Designing a minibinder against an HxlR family transcriptional regulator

The target was an HxlR family transcriptional regulator from Desulfovibrionaceae, possibly a single domain of it.

Target sequence: MGEPGTICGRKRCLGKEYSCSMELSLAVIGGKWKPLILWHLRETPTLRFSALRRTMPAITQKMLTQQLRELESDGLLTRTVFAEVPPRVEYALTDLGRGIIPILEALCRFGKEFEARFGVEPADAPAAAAAAER

Starting binder: GDMTLEEFLEKYPFDNEKIAEKYYNKVQRFKRKMKRRGIDDLAVLQRFLRRLSRRMVEALDEGDESLIDGVQDPLD

Predicted starting complex, target first:
Amino acid sequence: MGEPGTICGRKRCLGKEYSCSMELSLAVIGGKWKPLILWHLRETPTLRFSALRRTMPAITQKMLTQQLRELESDGLLTRTVFAEVPPRVEYALTDLGRGIIPILEALCRFGKEFEARFGVEPADAPAAAAAAER
Amino acid sequence: GDMTLEEFLEKYPFDNEKIAEKYYNKVQRFKRKMKRRGIDDLAVLQRFLRRLSRRMVEALDEGDESLIDGVQDPLD
């Protein structure tokens, strides 16, 4: 039997190799930024690059560009350049990309449960208050 | 009006900084050329900006910064 034992279960989709569909999902929408990008696109038909940056102020322009390119390459969003002076770039979810939104809603519900269990404070809270939570 | 490169990139964040910088630099060079030739006709500037923006669209679509290099100067 000339089978390559552990390789016999591997799959490939859009150049991504994996054993189970959860791995594929994480390769496509995982990471710090991709779920957030998709989430911010959910409520409007299109968003400008500048608007996306404003919703995620910690992301660099280079990182946002790279993430958007990967999402576009994976078929989750479209990119349109409008001929204005100067031009503008807008992004929109594809039908496939929109199909991810219910999954992100479930992630948001988990996040809210986590907040309820451990509490929420403003990000600029004094360090003394954070130390007191020990 | 007259803004720095940094101000331009903040006001118009594009998903390709090299192309955006080339756009900015070409606009600045054209404005300086107009001044050197004593041309203050806004319509001349607007025609150049429209031509440059069309090439920027192509450059952004293809990810090819060289496409913006080929913009013909209407004063030549």

All structures and effects described here were predicted by computer, and none was confirmed by experiment.

Step 1. The starting binder, serving as the reference, received Leu49Trp, Met56Ala and Val57Met in its third helix. Leu49 had rested on the target's Val85, Met56 on Pro87, and Val57 on Val81, Ala83 and Pro87. The predicted effect was neutral, and the reference stayed. The variant could not be placed reliably, leaving its contacts unknown.

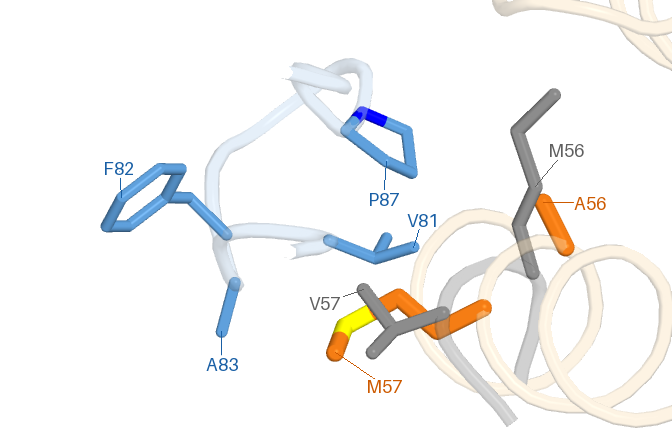
Val57Met and Met56Ala near target Val81, Ala83 and Pro87, with old side chains gray, new ones orange and target residues blue. Only one of the repeated predictions is pictured each time, with dashes for its possible hydrogen bonds; the text goes by what most predictions agree on, which may be fewer bonds.

Step 2. Phe14Tyr, Ser53Arg and Leu60Met came together. Phe14 had packed against the target's Pro86 and Pro87, Ser53 against Val85 and Pro87, and Leu60 against Val81; the backbones of Phe14 and Leu60 also hydrogen-bonded to target Gln61 and Arg79, respectively. This was a poorer predicted binder, with no dependable pose. A long, charged arginine may suit that nonpolar patch badly, though any of the mutations could have been responsible.

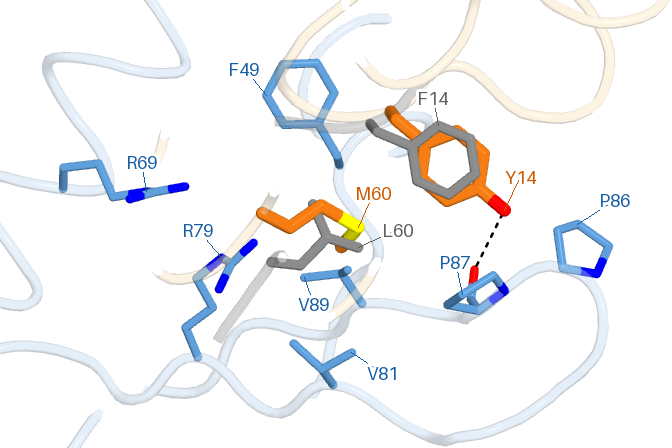
Phe14Tyr and Leu60Met near target Arg79, Val81, Pro86 and Pro87.

Step 3. Asp15Glu lengthened an acid that had formed a salt bridge with the target's Arg79, hydrogen-bonded to Tyr91 and Thr65, and touched Phe49. Val57Ile enlarded the residue lying on target Val81, Ala83 and Pro87. Predicted binding was essentially unchanged, and neither was kept. Both mutations preserved side-chain chemistry, but the resulting pose was too uncertain to interpret.

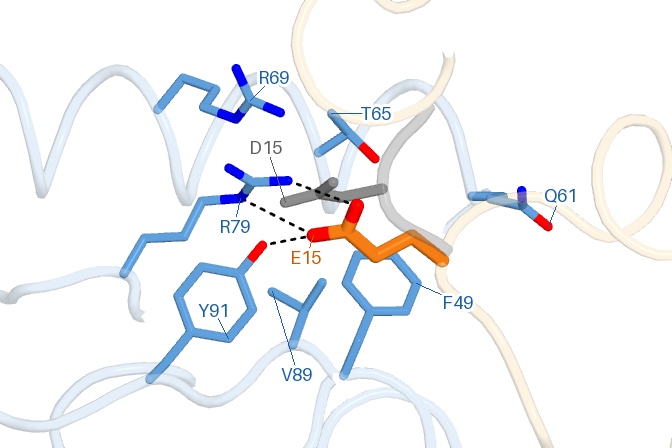
Asp15Glu near target Phe49, Thr65, Arg79 and Tyr91.

Step 4. Tyr23Leu replaced a ring in the binder's second helix that had packed on the target's Pro86. The predicted effect was negative. No trustworthy pose emerged, but aromatic rings stack well against proline, and leucine probably could not supply the same flat surface.

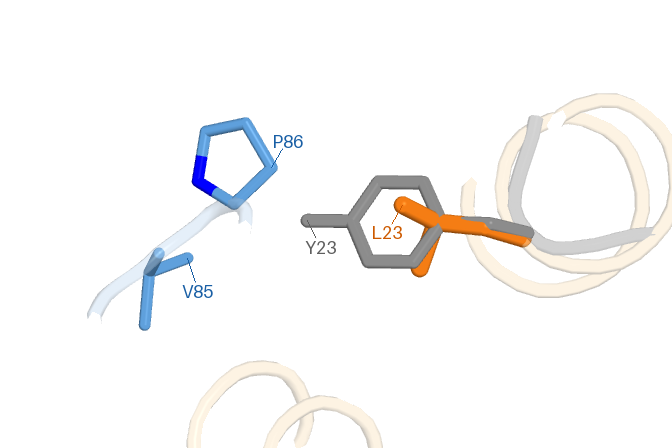
Tyr23Leu beside target Val85 and Pro86.

Step 5. Lys11Asp reversed the charge of a first-helix residue with no consistent target contact, while Arg50Lys altered one that grazed the target's Val85. The predicted effect was strongly positive, and this design became the reference. Asp11 formed a salt bridge with target Arg54, whereas Lys50 still only grazed Val85. Binder Leu60 gained contact with target Pro87, and Pro13 replaced Tyr12 against Pro86. Presenting an acid to an arginine-rich surface was the likelier cause, although the mutations were not tested separately.

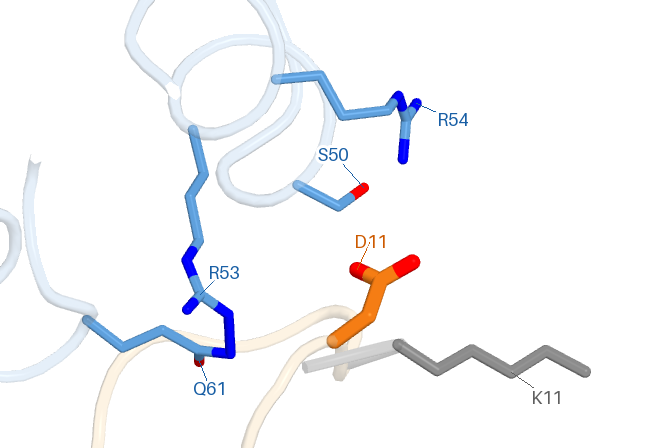
Lys11Asp near target Ser50, Arg53 and Arg54, with the old binder laid onto the new pose.

Step 6. Asp61Arg changed a third-helix residue that now made only marginal contact with the target's Val81. The result was a better predicted binder and the new reference. Arg61 packed on Val81 and hydrogen-bonded to its backbone, probably helped by its length and its ability to donate hydrogen bonds. The pose also shifted: binder Phe8 met target Pro86, Tyr12 hydrogen-bonded to target Gln61 and the Pro87 backbone, and Asp11 left Arg54.

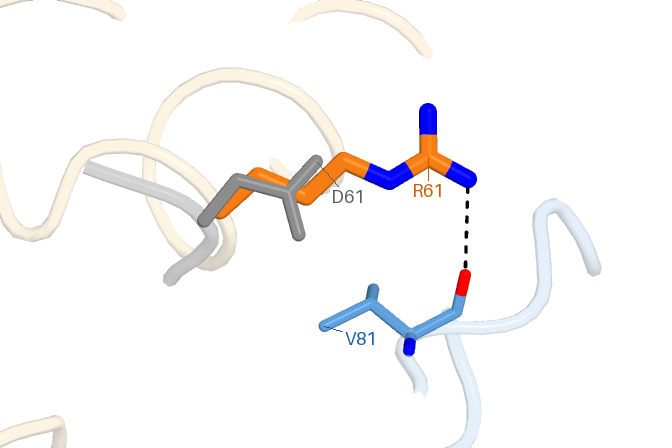
Asp61Arg beside target Val81.

Step 7. Asp11Leu was paired with Phe14Gly. In the shifted pose, Asp11 had formed a salt bridge with the target's Arg48 and a hydrogen bond with Ser50, while Phe14 lay across target Gln61, Lys62 and Thr65. The predicted effect was strongly negative, and the variant had no reliable placement. Leucine cannot pair with arginine, and glycine both removes the ring and tends to loosen helices, so either could have done the damage.

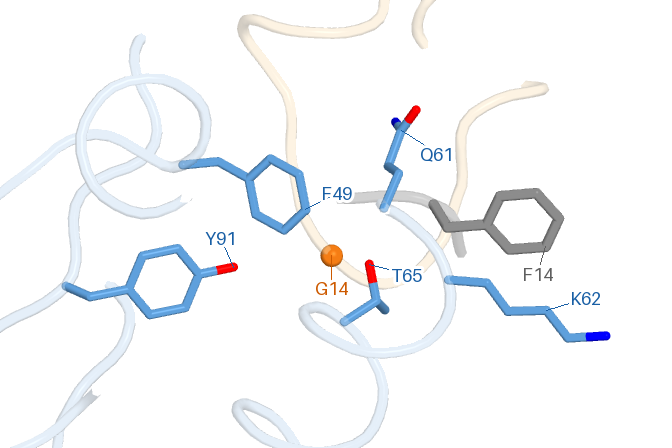
Phe14Gly near target Gln61, Lys62 and Thr65, with the variant laid onto the earlier design's pose.

Step 8. Leu9Ala, Pro13Ile and Leu60Tyr were introduced together. Leu9 had brushed the target's Gln61, Pro13 had packed on Phe49 and Thr65, and Leu60 had covered Val81 and Pro87 while its backbone bonded to Arg79. A much poorer predicted binder resulted. Its pose was unresolved, so crowding by the larger isoleucine or tyrosine remained only a possibility.

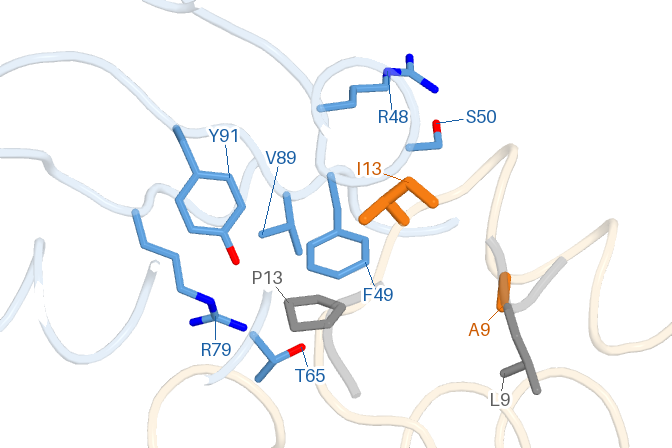
Pro13Ile and Leu9Ala near target Phe49, Ser50 and Thr65, with the variant laid onto the earlier design's pose.

Step 9. Phe8Val, Tyr12Asp and Leu60Ser each shortened a side chain. Phe8 had touched the target's Pro86, and Leu60 its Val81 and Pro87. Tyr12 had packed on target Val89 besides bonding to Gln61 and Pro87. Here the predicted effect was heavily negative, with no credible pose. Together, the mutations probably stripped too much nonpolar surface from the target's proline-rich loop and flanking strands.

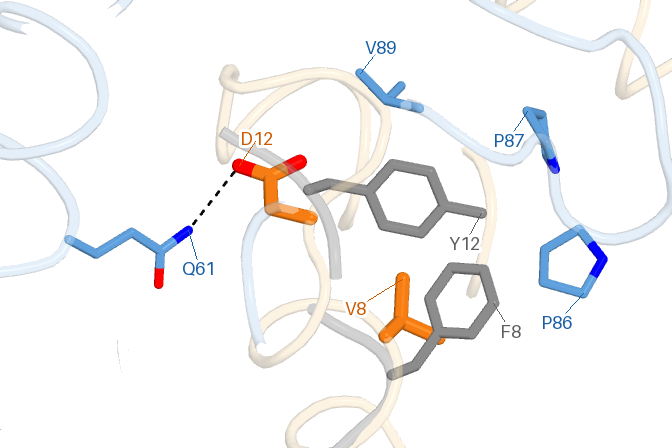
Tyr12Asp and Phe8Val near target Gln61, Pro86, Pro87 and Val89.

Step 10. Pro74Asn altered the binder's tail, at a position with no steady target contact. This made a far poorer predicted binder. Asn74 also stayed off the target, yet binder Tyr12 and Phe14 lost contact with target Gln61, and Pro13 with Thr65. Local contacts did not explain why so remote a mutation mattered.

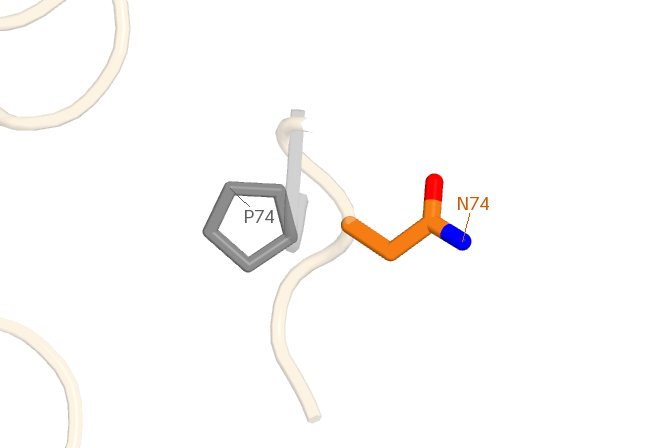
Pro74Asn, with no target residue close enough to be drawn.

Step 11. Glu10Asp accompanied Pro13Ser. Glu10 had skimmed the target's Phe49 and Ser50, while Pro13 had sat against Phe49 and Thr65. The predicted effect was negative. Asp10 gained a salt bridge with target Arg53 and a backbone hydrogen bond to Arg54, but Ser13 scarcely reached Phe49 and Ser50. Binder Phe8 left target Pro86, and Asp11 and Tyr12 lost their bonds to Ser50 and Gln61. The new charge pair apparently did not compensate for this rearrangement.

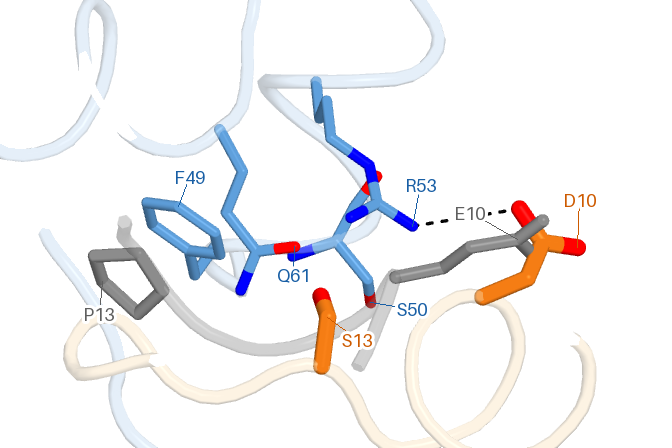
Pro13Ser and Glu10Asp near target Phe49, Ser50 and Arg53, with the old binder laid onto the new pose.

Step 12. Tyr12Phe and Ser53Val each removed a hydroxyl. Tyr12 had bonded to the target's Gln61 and Pro87 and touched Val89; Ser53 had bonded to the target's Glu84 backbone and touched Val85. The variant was a much poorer predicted binder. Phe12 moved onto target Pro86, which Phe8 left, and Val53 packed along Ala83, Glu84, Val85 and Pro87. Nonpolar contact seemingly could not replace hydrogen bonds to the loop's backbone, though neither mutation was isolated.

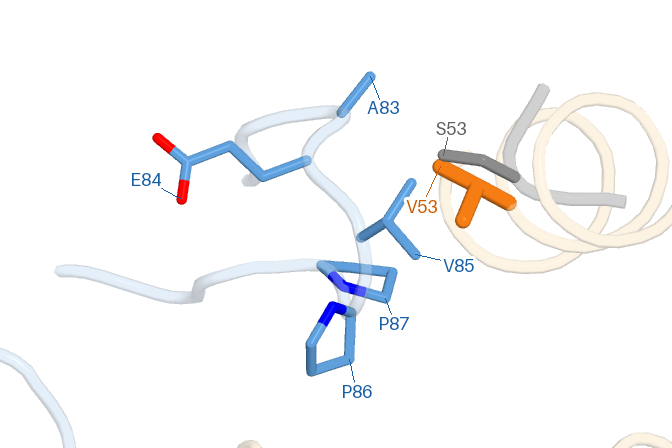
Ser53Val beside target Ala83, Glu84, Val85 and Pro87.

Step 13. Pro13Ser was made alone, removing the ring that had packed on the target's Phe49 and Thr65. Its predicted effect was strongly negative. The binder adopted a different pose, with Ser13 against target Val81 and making a backbone-to-backbone hydrogen bond with Pro87. In this background, proline's rigidity may have held the binder's loop in register.

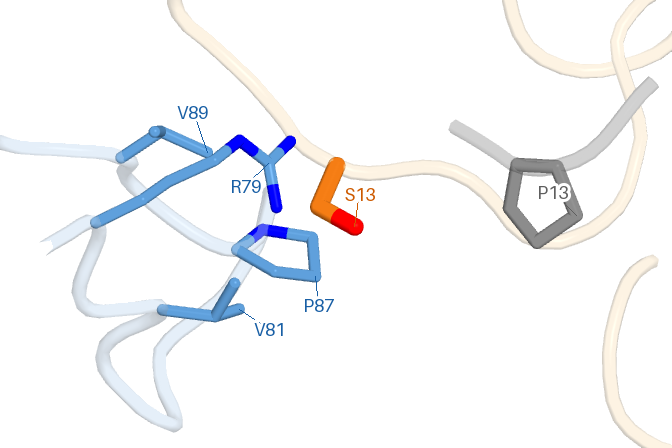
Pro13Ser near target Val81 and Pro87, with the old binder laid onto the new pose.

Step 14. Phe8Leu, at the residue resting on the target's Pro86, joined Pro13Ser, at the one resting on Phe49 and Thr65. The outcome was a far poorer predicted binder. Leu8 hardly reached Pro86, Ser13 moved to target Arg48 and Ser50, and binder Tyr12 lost its hold on Gln61, Pro87 and Val89. Since serine alone had been so costly, Leu8 could not be blamed separately.

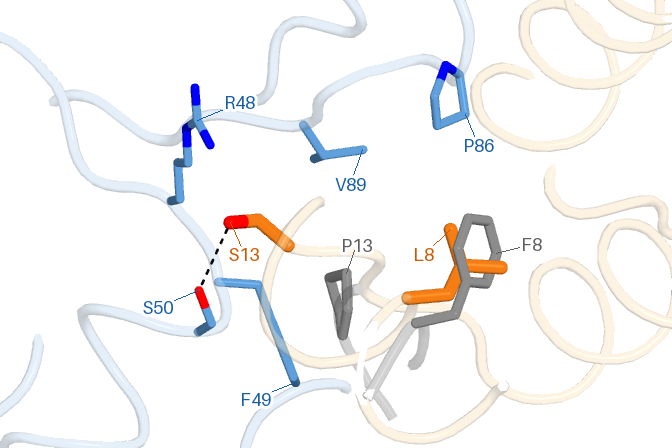
Pro13Ser and Phe8Leu near target Arg48, Ser50 and Pro86, with the old binder laid onto the new pose.

Step 15. Tyr12Phe, Tyr23Leu and Leu49Pro changed residues that had contacted the target's Gln61, Pro87 and Val89 (Tyr12), Pro86 (Tyr23) and Val85 (Leu49). The predicted effect was sharply negative, and no convincing pose was found. Tyr23Leu had already been unfavorable alone, and a proline could also have distorted the binder's third helix.

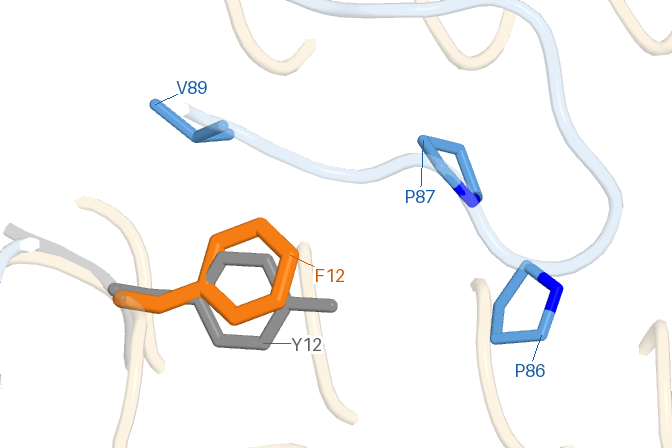
Tyr12Phe near target Pro86, Pro87 and Val89.

Step 16. Pro13Ala, Phe14Ile and Arg61Asn were combined. Pro13 had touched the target's Phe49 and Thr65, Phe14 its Gln61, Lys62 and Thr65, and Arg61 its Val81. This was a much poorer predicted binder. Ala13 shifted to target Arg48, Arg88 and Val89, Ile14 made only glancing contacts, and Asn61 touched Val81 without the hydrogen bond. The binder's loop had probably slipped out of register, but no single cause could be assigned.

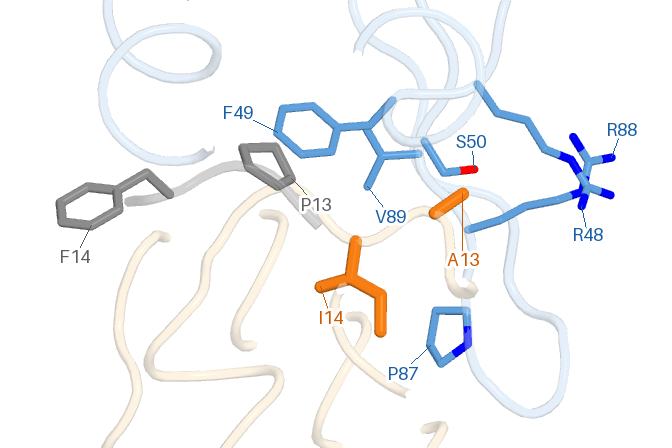
Pro13Ala and Phe14Ile near target Arg48, Phe49, Arg88 and Val89, with the old binder laid onto the new pose.

Step 17. Pro13Ser, Asn16Glu and Arg47Lys were applied together. Pro13 had packed on the target's Phe49 and Thr65, Asn16 had hydrogen-bonded to Arg79, and Arg47 had no lasting target contact. The predicted effect was strongly positive, making this the reference. Ser13 kept proline's packing partners and added a hydrogen bond to target Arg69. Glu16 formed salt bridges with both Arg69 and Arg79, while Lys47 remained off the interface. Serine had fared badly alone, so Glu16 plausibly anchored the loop where serine could be useful, although it was never tested separately.

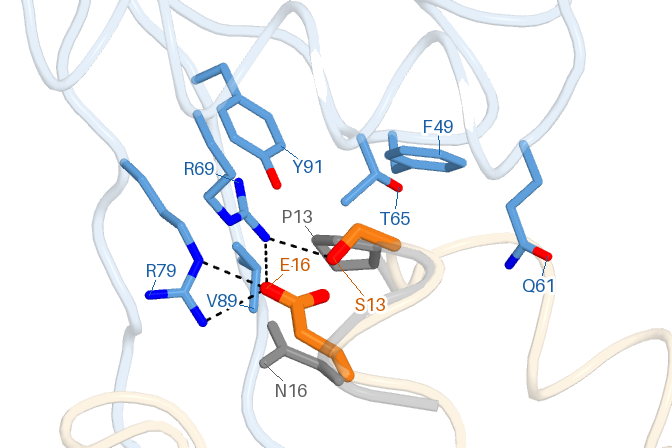
Pro13Ser and Asn16Glu near target Phe49, Thr65, Arg69 and Arg79.

That design was the best overall and a far better predicted binder than the start, with a confidently modelled interface. It carried Lys11Asp, Pro13Ser, Asn16Glu, Arg47Lys, Arg50Lys and Asp61Arg.

Final binder: GDMTLEEFLEDYSFDEEKIAEKYYNKVQRFKRKMKRRGIDDLAVLQKFLKRLSRRMVEALREGDESLIDGVQDPLD

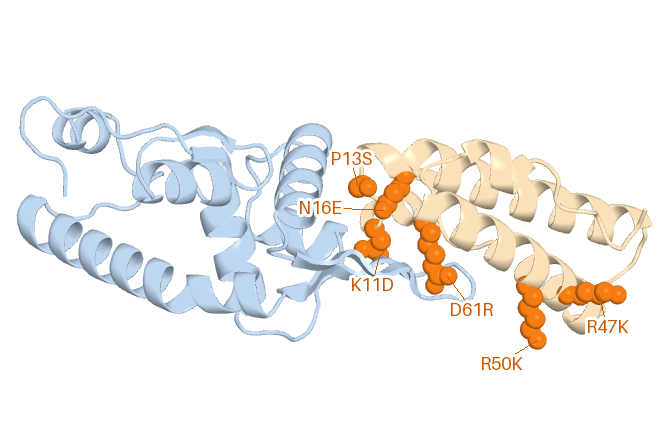
The whole final complex, with the target pale blue, the binder pale orange and side chains that differ from the start as orange spheres.

The predictions favored acids facing this target's arginines: binder Asp11 at Arg48, Asp15 at Arg69, and Glu16 between Arg69 and Arg79. They also favored nonpolar cover for the target's stretch from Val81 to Val89, with aromatic binder residues Phe8 and Tyr23 on Pro86, and Leu49, Met56, Val57 and Leu60 along Val81, Ala83, Val85 and Pro87. Binder Phe14 supplied a ring against the target helix bearing Gln61, Lys62 and Thr65. Hydrogen-bond donors completed the modelled fit, with binder Tyr12, Ser53 and Arg61 reaching the target backbone at Pro87, Glu84 and Val81.

The predictions argued against trading the binder's aromatic rings for smaller groups, stripping those hydrogen-bond donors, or replacing Pro74, although much of this evidence came from combined mutations. Binder position 13 depended on its surroundings: replacing proline was favored only when serine arrived together with Glu16 and Lys47.